The binder covers a mostly helical surface of an integrase SAM-like N-terminal domain-containing protein from candidate-phyla bacteria. Methionines, an isoleucine, leucines and aromatic rings form a greasy patch there, bordered by lysines, arginines and a glutamate.

Target sequence: MSGIMAKLMMQFKQELLLRGYSEKKVERYCIYLGLFFLWCHGSMEMFNQQMFREFLANMKNKGRSLYKIRQYRQIFRFFCLYVLRK

The binder is an antibody Fv, which starts as: VH: QVHLVQSGSELKKPGASVKVSCKASGYPIRKLSIKWVRQAPGQGLEWMGWIDTDGGDPAYAQGFTGRFVFSLDTSVDTAFLEISSLKTEDTGIYYCATSDNPVGGSYSDGDDVPDVWGRGTLVTVSS VL: QSVLTQPPSASGTPGQSVNISCSGSSSNIGLLSVYWYQQLPGTAPKLLIYRSSNRASGVPDRFSGSKSDTSASLAISGLRSEDEADYYCATADVLLGETLFGGGTKLTVL

Backbone model:
């Protein structure tokens, strides 16, 4: 397990809690972000917008709802903005 | 209140197949995420994976990606677990489970831990 | 070997308190809620504790859960013979993308 990824996930959790997200939603969002980390093979080098687009394309091909796709987009934008500060 | 009713015990020989059913009532199964958990005799609980209608594809835990198939039939509110090429090591109790209060979680995926469990289906595989 | 480590057994006498530990890592207990299940002999598991420290409906207040760092604990005070059961911790793991169960703890009330 990557120490940097665990630290970033903790920061992500803390930022969500600070903004009043429910504990259940915070846990769901951490799990969803973790699924994207798995898509990237745990590599921060692969953690980028192109890989995220590919991840979403795969989800659409598998028939995931637009609602779930939208949640992943919100999660990715939130993580980039408030945790990675990009 | 959601309830899960599982099919009865199965006795099978190695090489056969089995299909276990899990019928939901109280909520439409299309709004639930159905989780499957195995318990071998005298052993602990083992996560197998989950299925819902939002995913198209079921999700299988490590070690359950081959002979195990989850499916749904929403017309009769029933989830199914099919195990092919049965081995004696497949002997155990197979539980289906879901969340009791699916507010926000009923169609999200399989990320909620289960709080409503079926009574389990004993599958015995012996020659 | 379970990713979540529990002692295989625990025991106590009626009226005593016991703690059942659950050790994980930064990718599971360190980030996410822990859940506890009670499995009485011959029955399906029953949710006891959700989101680390909240008792499920109908669970007596002598059951409590806590977590710190990468570990969780189930505390049972005022032990009764009816508490004799197997206890499992559970959580998700963000790097494995799976739900994990601990190996289980058989509690004996002497």
């Amino acid at each position: 397990m990557s120490g940097i990824m665990a630290k970033l996930m903790m920061q992500f959790k803390q930022e969500l809690l600070l903004r009043g997200y429910s504990e259940k939603k915070v846990e769901r969002y951490c799990i969803y972000l973790g699924l994207f980390f798995l898509w990237c093979h745990g590599s921060m080098e692969m953690f980028n917008q192109q890989m995220f687009r590919e991840f979403l394309a795969n989800m659409k091909n598998k028939g995931r709802s637009l609602y779930k796709i939208r949640q992943y987009r919100q999660i990715f934008r939130f993580f980039c903005l408030y945790v990675l500060r990009k | 209140q959601v309830h899960l009713v599982q099919s009865g015990s199965e006795l099978k020989k190695p090489g056969a197949s089995v299909k276990v059913s899990c019928k939901a009532s109280g909520y439409p199964i299309r709004k639930l995420s159905i989780k499957w958990v195995r318990q071998a005799p005298g052993q602990g609980l083992e996560w197998m994976g989950w299925i819902d209608t939002d995913g198209g594809d079921p999700a299988y835990a490590q070690g359950f990606t081959g002979r195990f198939v989850f499916s749904l039939d929403t017309s009769v509110d029933t989830a199914f677990l099919e195990i092919s090429s049965l081995k004696t090591e497949d002997t155990g109790i197979y539980y289906c489970a879901t969340s009791d209060n699916p507010v926000g979680g009923s169609y999200s995926d399989g990320d909620d831990v289960p709080d409503v469990w079926g009574r389990g289906t004993l599958v015995t595989v012996s020659s | 070997q379970s990713v979540l480590t529990q002692p295989p057994s625990a025991s106590g006498t009626p009226g005593q308190s016991v703690n059942i530990s659950c050790s994980g890592s930064s990718s599971n207990i360190g980030l996410l809620s822990v859940y506890w299940y009670q499995q009485l002999p011959g029955t399906a598991p029953k949710l006891l504790i959700y989101r680390s420290s909240n008792r499920a409906s109908g669970v007596p207040d002598r059951f409590s859960g806590s977590k710190s760092d990468t570990s969780a604990s189930l505390a049972i005070s005022g032990l009764r013979s009816e508490d004799e059961a197997d206890y499992y911790c559970a959580t998700a793991d963000v790097l494995l993308g799976e739900t994990l169960f601990g190996g289980g703890t058989k509690l004996t009330v002497l």

Binder residues carry HC or LC for the heavy or light chain, and residues without a prefix are the target's. Numbering runs sequentially along each chain. All structures and binding outcomes here are computed, and none has been measured.

The starting design is the current lead until a variant beats it. Its HC Asp52 pairs with Arg64, while HC Asp54 and HC Asp109 pair with Lys68. The light chain covers Met9, Met10 and Ile31 and hydrogen-bonds to Glu27.

## Round 1: A threonine and a phenylalanine

Is HC Gly105Thr with LC Leu32Phe worth synthesizing for tighter binding? No, it is predicted to bind far worse. LC Leu32 rests against Glu27 and Ile31, whereas HC Gly105 has no stable contact. The variant cannot be placed reliably, perhaps because the ring crowds the interface or CDR-H3 needs its flexible glycine.

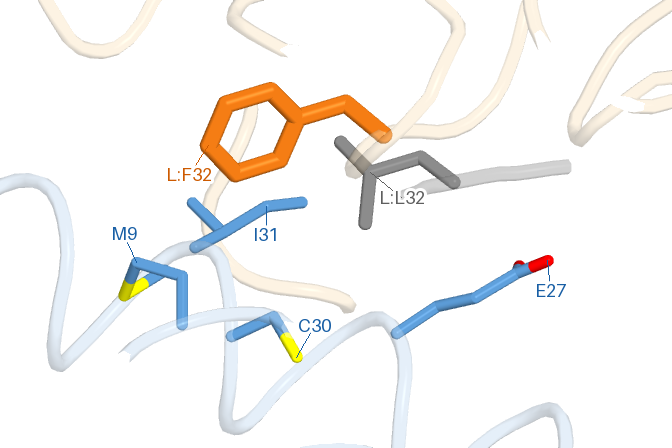
LC Leu32Phe, with the old side chain gray, the new one orange, and target Met9, Glu27, Cys30 and Ile31 blue. Dashes in these pictures mark polar contacts in a single prediction; the text goes by what most predictions agree on, which may be fewer bonds.

## Round 2: A glutamine and a lysine

Is HC Gly105Gln with LC Ser27Lys an upgrade? No, it is a large predicted downgrade, with no dependable docking. Neither original residue holds the target steadily. Two setbacks involving HC Gly105 suggest that loop shape matters, though neither isolates it.

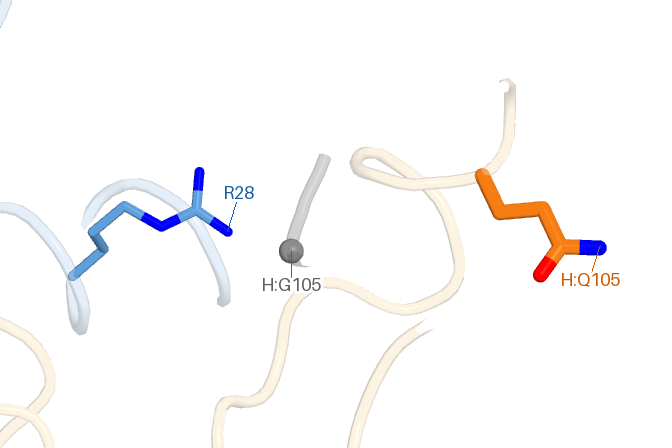
HC Gly105Gln near Arg28, with the variant overlaid on the earlier pose.

## Round 3: Two light-chain loops

Do LC Tyr35His and LC Leu95Pro weaken or strengthen binding? They weaken modelled binding sharply, leaving the complex uncertain. LC Tyr35 hydrogen-bonds to Glu27, and LC Leu95 grazes Met1, Ser2 and Leu38. Histidine may fall short of the glutamate, or proline may distort CDR-L3.

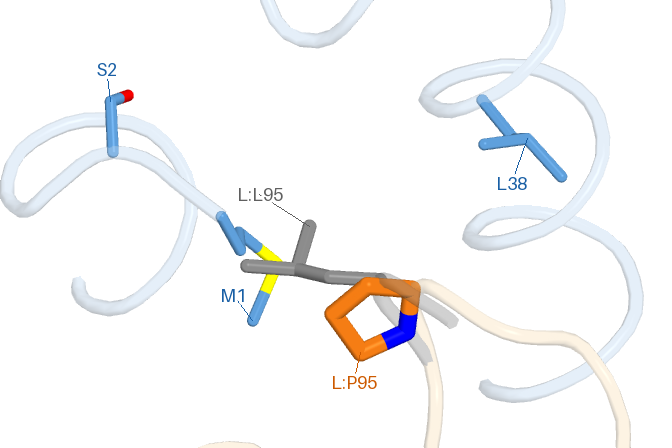
LC Leu95Pro beside Met1, Ser2 and Leu38.

## Round 4: CDR-H2 and CDR-L1

Is HC Asp54Lys with LC Leu31Thr worth making? No, expected binding is much poorer, and no clear pose emerges. HC Asp54 engages Ser65 and Lys68, where lysine could be repelled. LC Leu31 covers Met9 and Met10, which a small, polar threonine may do less well.

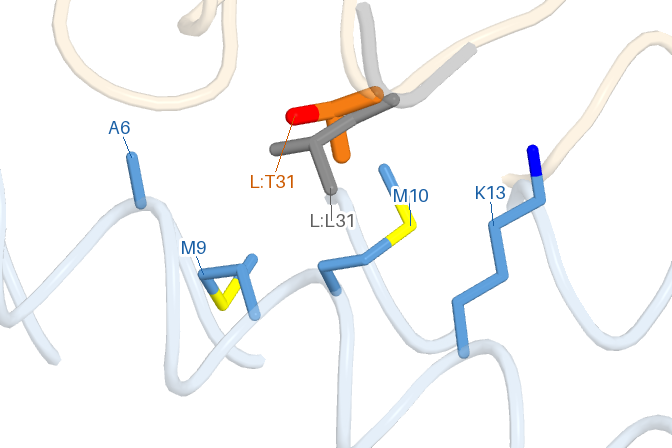
LC Leu31Thr overlaid on the earlier pose, near Met9, Met10 and Lys13.

## Round 5: Two CDR-H3 aspartates

Is HC Asp109Glu with HC Asp111Tyr an upgrade? Yes, a predicted upgrade, and it becomes the current lead. HC Glu109 gives up a hydrogen bond to Tyr32 but still lies against it and pairs with Lys68. The longer side chain also reaches Leu35 and forms a salt bridge with Arg64.

HC Tyr111 covers both Ile31 and Leu35, where aspartate met only Ile31. A ring plausibly suits this greasy spot better than a charge, but either substitution could drive the gain.

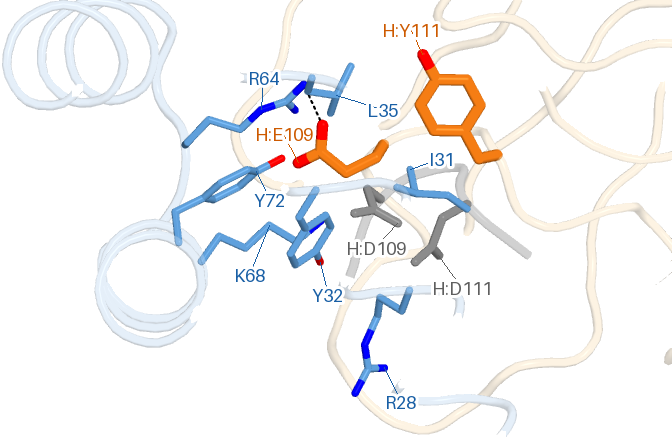
HC Asp109Glu and HC Asp111Tyr among Ile31, Tyr32, Leu35, Arg64 and Lys68.

## Round 6: One tyrosine out, another in

Do HC Tyr111Glu and LC Leu96Tyr loosen or tighten binding? They loosen it greatly in the prediction, which finds no convincing arrangement. Glutamate replaces the ring on Ile31 and Leu35, a likely cost. LC Leu96 only brushes Leu38, though added bulk there could also hurt.

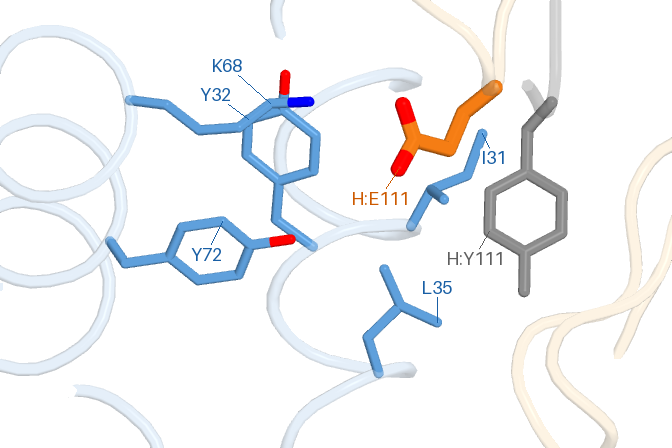
HC Tyr111Glu near Ile31, Tyr32 and Leu35.

## Round 7: Alanine in CDR-H2

Is HC Asp54Ala worth synthesizing? Probably not, as computed binding looks unchanged. In the current lead, HC Asp54 merely skims Arg64, Ser65 and Lys68, so there seems little to lose. Alanine hydrogen-bonds to Arg64 through its backbone.

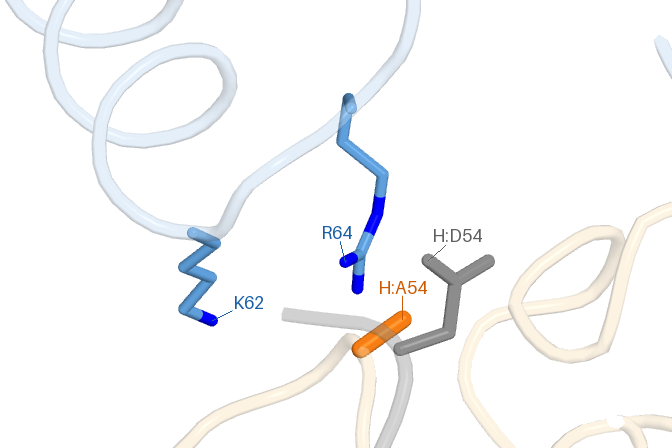
HC Asp54Ala near Lys62 and Arg64, with the old binder overlaid on the new pose.

## Round 8: Serine at the same site

Is HC Asp54Ser an upgrade? No, more of a predicted sidegrade, so aspartate stays. Serine lightly touches Lys62 and Arg64, while CDR-L1 gains contacts with Lys13 and Ile31. The acid again appears dispensable.

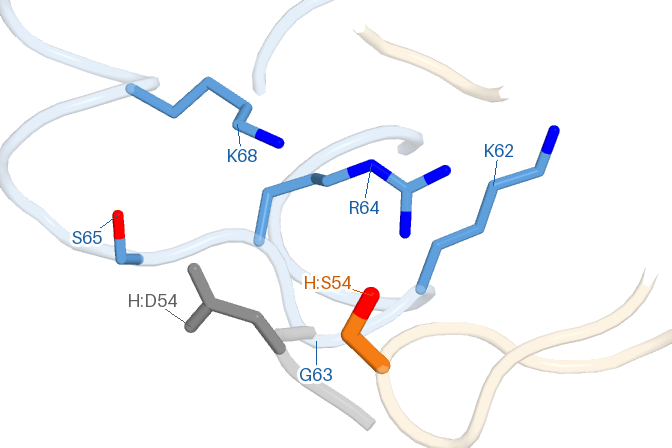
HC Asp54Ser beside Lys62, Arg64, Ser65 and Lys68.

## Round 9: A charge reversal in CDR-L3

Does LC Glu98Arg weaken or strengthen binding? It strengthens predicted binding and joins the current lead. Neither side chain makes a lasting target contact, so the effect is presumably indirect. Elsewhere, HC Asp57 gains a salt bridge with Lys62, and HC Tyr111 a hydrogen bond to the backbone of Ile31.

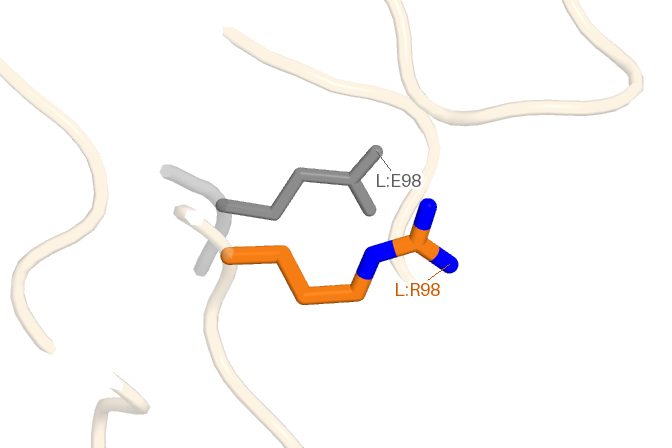
LC Glu98Arg, with no target residue close enough to draw.

## Round 10: One leucine in, another out

Is HC Asp112Leu with LC Leu95Thr worth making? Probably not, since modelled binding stays about level, and neither is kept. HC Leu112 settles onto Ile31, which aspartate only grazed, but LC Thr95 gives up leucine's hold on Ser2, Met5 and Phe37. HC Glu109 loses its salt bridges as HC Asp52 gains one with Lys68, so gains and losses may cancel.

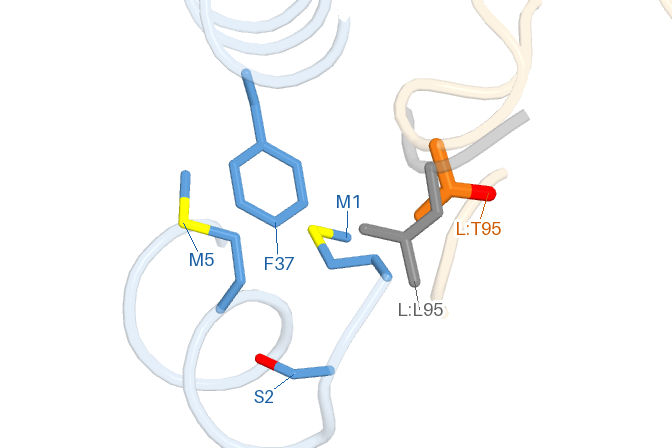
LC Leu95Thr near Ser2, Met5 and Phe37.

## Round 11: Two small hydroxyl side chains

Is HC Tyr107Thr with LC Leu96Ser an upgrade? No, a computed downgrade. Before and after, the heavy-chain site skims Tyr32 and Lys68, and the light-chain site skims Leu38. The losses lie in CDR-H2, where HC Asp57 releases Lys62 and HC Asp54 stops leaning on Arg64.

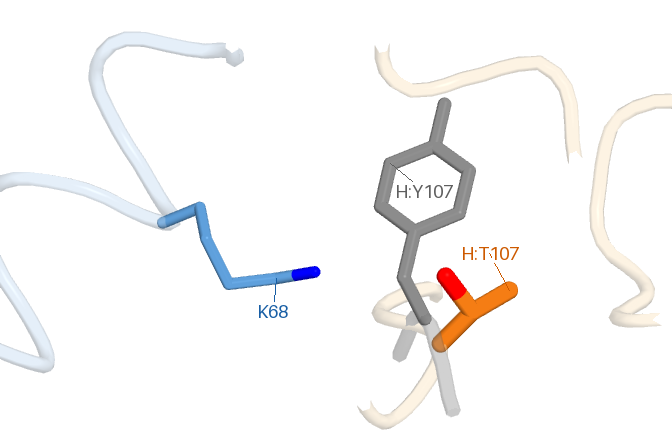
HC Tyr107Thr beside Lys68.

## Round 12: An aspartate and a phenylalanine

Do HC Tyr111Asp and LC Val94Phe weaken or strengthen binding? They weaken expected binding severely. HC Asp111 abandons Ile31 and Leu35 and only just reaches Lys24. LC Phe94 still meets Met9, but its neighbour LC Leu95 leaves Ser2 and Met5. Losing the tyrosine is again a suspect, though not the only one.

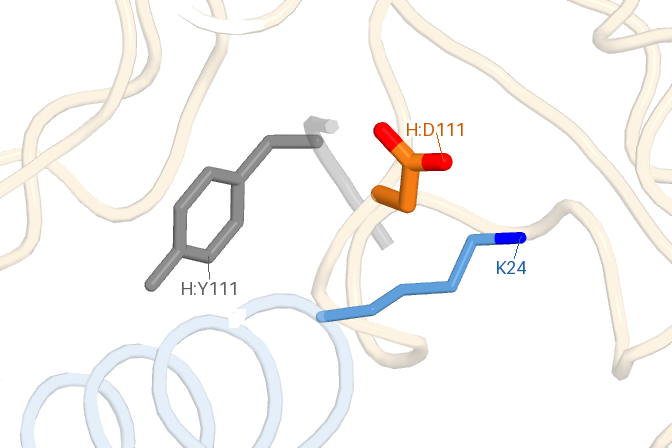
HC Tyr111Asp near Lys24, with the old binder overlaid on the new pose.

## Round 13: An alanine and a tyrosine

Is HC Glu109Ala with LC Leu31Tyr worth synthesizing? No, predicted binding is far worse. Alanine touches Ile31 and Tyr32 but cannot replace glutamate's salt bridges with Arg64 and Lys68 or its hydrogen bond to Tyr72. LC Tyr31 keeps Met9 and Met10 and adds Cys30. That points toward the missing acid, although the bigger ring could also shift the light chain.

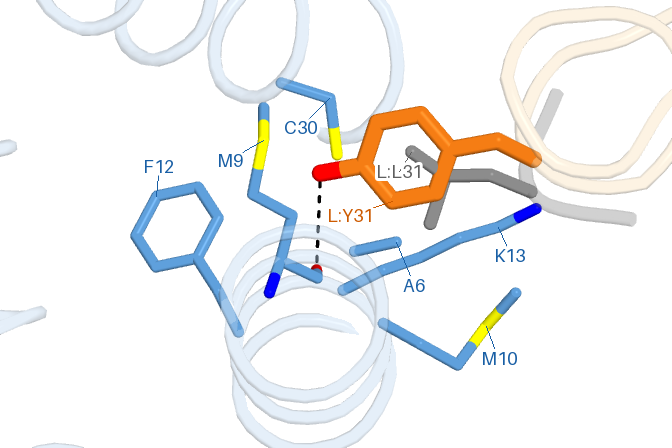
LC Leu31Tyr among Met9, Met10, Lys13 and Cys30.

## Round 14: Serine alone in CDR-L3

Is LC Leu96Ser an upgrade by itself? No, it is a modelled downgrade, and could account for round 11. Its glancing contact with Leu38 persists, yet HC Asp57 loses Lys62 and HC Tyr111 loses its hydrogen bond. Leucine may help position the neighbouring loops.

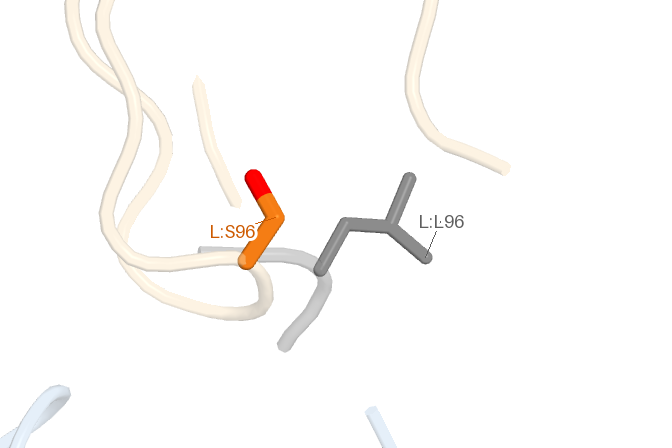
LC Leu96Ser, with no target residue within drawing distance.

## Round 15: Lysine in CDR-L1

Does LC Leu32Lys loosen or tighten binding? It loosens computed binding greatly. Lysine keeps leucine's contact with Glu27, adds a salt bridge to it and reaches Ile31, so the contacts do not explain the drop. Partly burying a charge may cost more than the pairing repays.

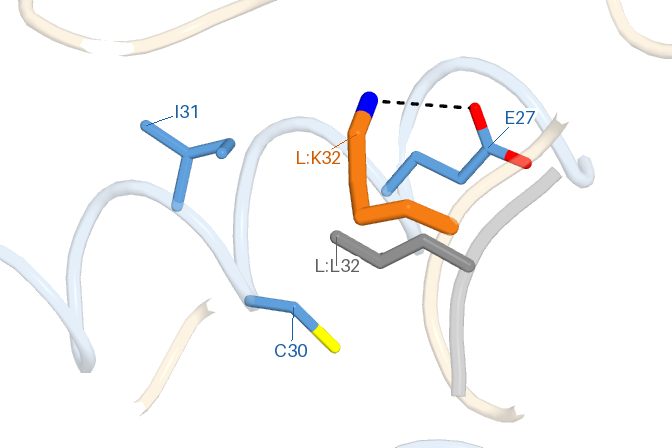
LC Leu32Lys beside Glu27, Cys30 and Ile31.

## Round 16: Proline in CDR-L2

Is LC Arg51Pro worth making? No, it is expected to bind worse. Arginine lies against Lys24, whereas proline meets Glu23. Removing a like-charge pairing sounds attractive, but the heavy chain loses its Lys62 salt bridge and Ile31 hydrogen bond, suggesting a wider shift.

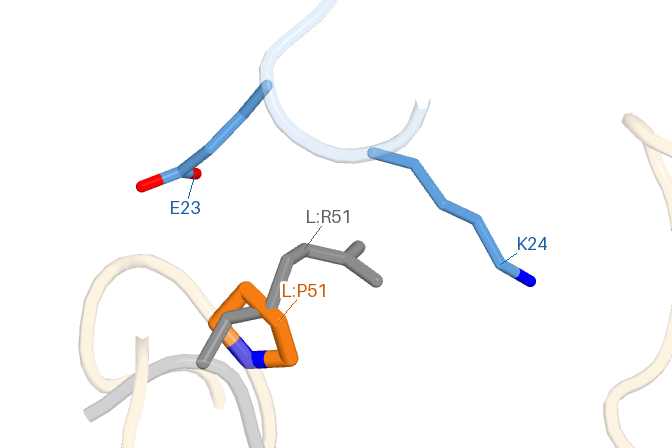
LC Arg51Pro near Glu23 and Lys24.

## Round 17: Two heavy-chain loops

Is HC Gly55Ile with HC Asp100Glu an upgrade? Yes, a predicted upgrade, and both enter the current lead. Glycine hardly reaches Lys62 and Arg64, while isoleucine nestles against both, plausibly along their hydrocarbon stems.

HC position 100 has no stable contact either way, but may contribute by reshaping CDR-H3. In that loop, HC Tyr107 now meets Arg28 and HC Ser108 hydrogen-bonds to Arg64.

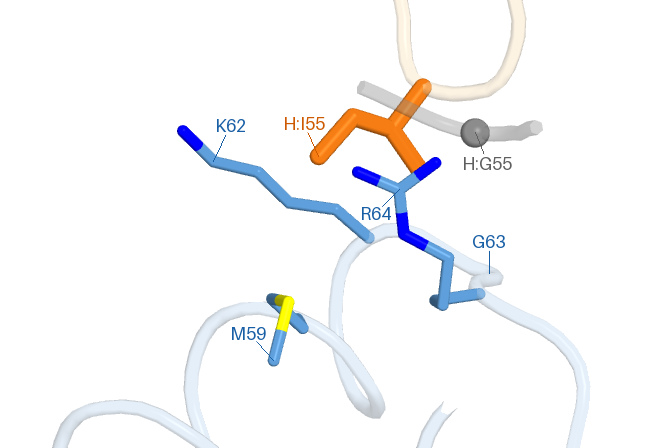
HC Gly55Ile beside Met59, Lys62 and Arg64.

## Round 18: Leucine in CDR-H2

Does HC Asp52Leu weaken or strengthen binding? Neither: modelled binding is steady, and the current lead stands. Leucine trades the salt bridge with Arg64 for packing against it, which may compensate, while CDR-H3 loses contacts with Arg28 and Arg64.

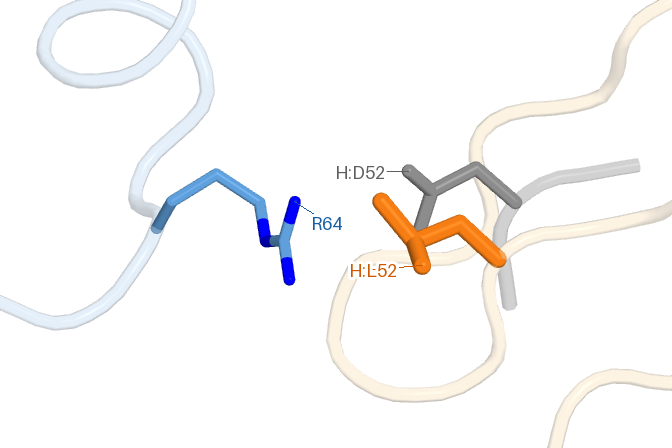
HC Asp52Leu beside Arg64.

## What this target wants

The best design comes from round 17 and is predicted to bind far better than the start. It carries HC Gly55Ile, HC Asp100Glu, HC Asp109Glu, HC Asp111Tyr and LC Glu98Arg.

Final sequence: VH: QVHLVQSGSELKKPGASVKVSCKASGYPIRKLSIKWVRQAPGQGLEWMGWIDTDIGDPAYAQGFTGRFVFSLDTSVDTAFLEISSLKTEDTGIYYCATSENPVGGSYSEGYDVPDVWGRGTLVTVSS VL: QSVLTQPPSASGTPGQSVNISCSGSSSNIGLLSVYWYQQLPGTAPKLLIYRSSNRASGVPDRFSGSKSDTSASLAISGLRSEDEADYYCATADVLLGRTLFGGGTKLTVL

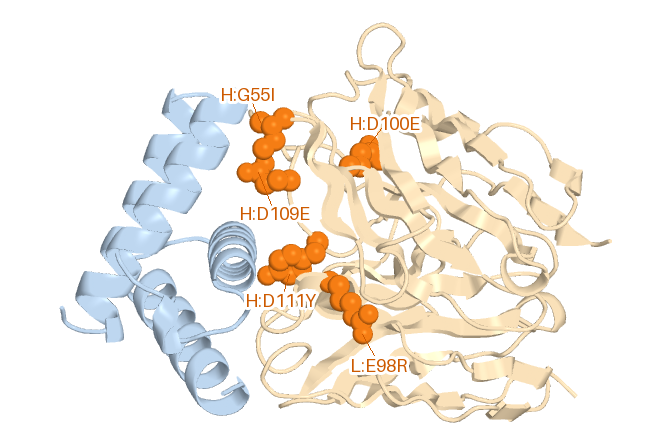
The final complex, with the target pale blue, the binder pale orange and the changed side chains as orange spheres.

The predictions favor a long acid at HC 109 reaching Arg64 and Lys68, an aromatic ring at HC 111 over Ile31 and Leu35, and a hydrophobic side chain at HC 55 against Lys62 and Arg64. Each preference is inferred from paired substitutions. The acids at HC 52 and HC 54 look replaceable by the neutral residues tried.

On the light chain, the favored design keeps LC Leu31, LC Val94 and LC Leu95 on the methionine-rich patch, with LC Leu32 and LC Ser33 against Glu27. Single substitutions also support LC Leu96 and LC Arg98, despite little or no direct contact.

The predictions argue against lysine at LC 32, proline at LC 51 and serine at LC 96. More tentatively, they discourage an acid at HC 111, alanine at HC 109 and replacing HC Gly105.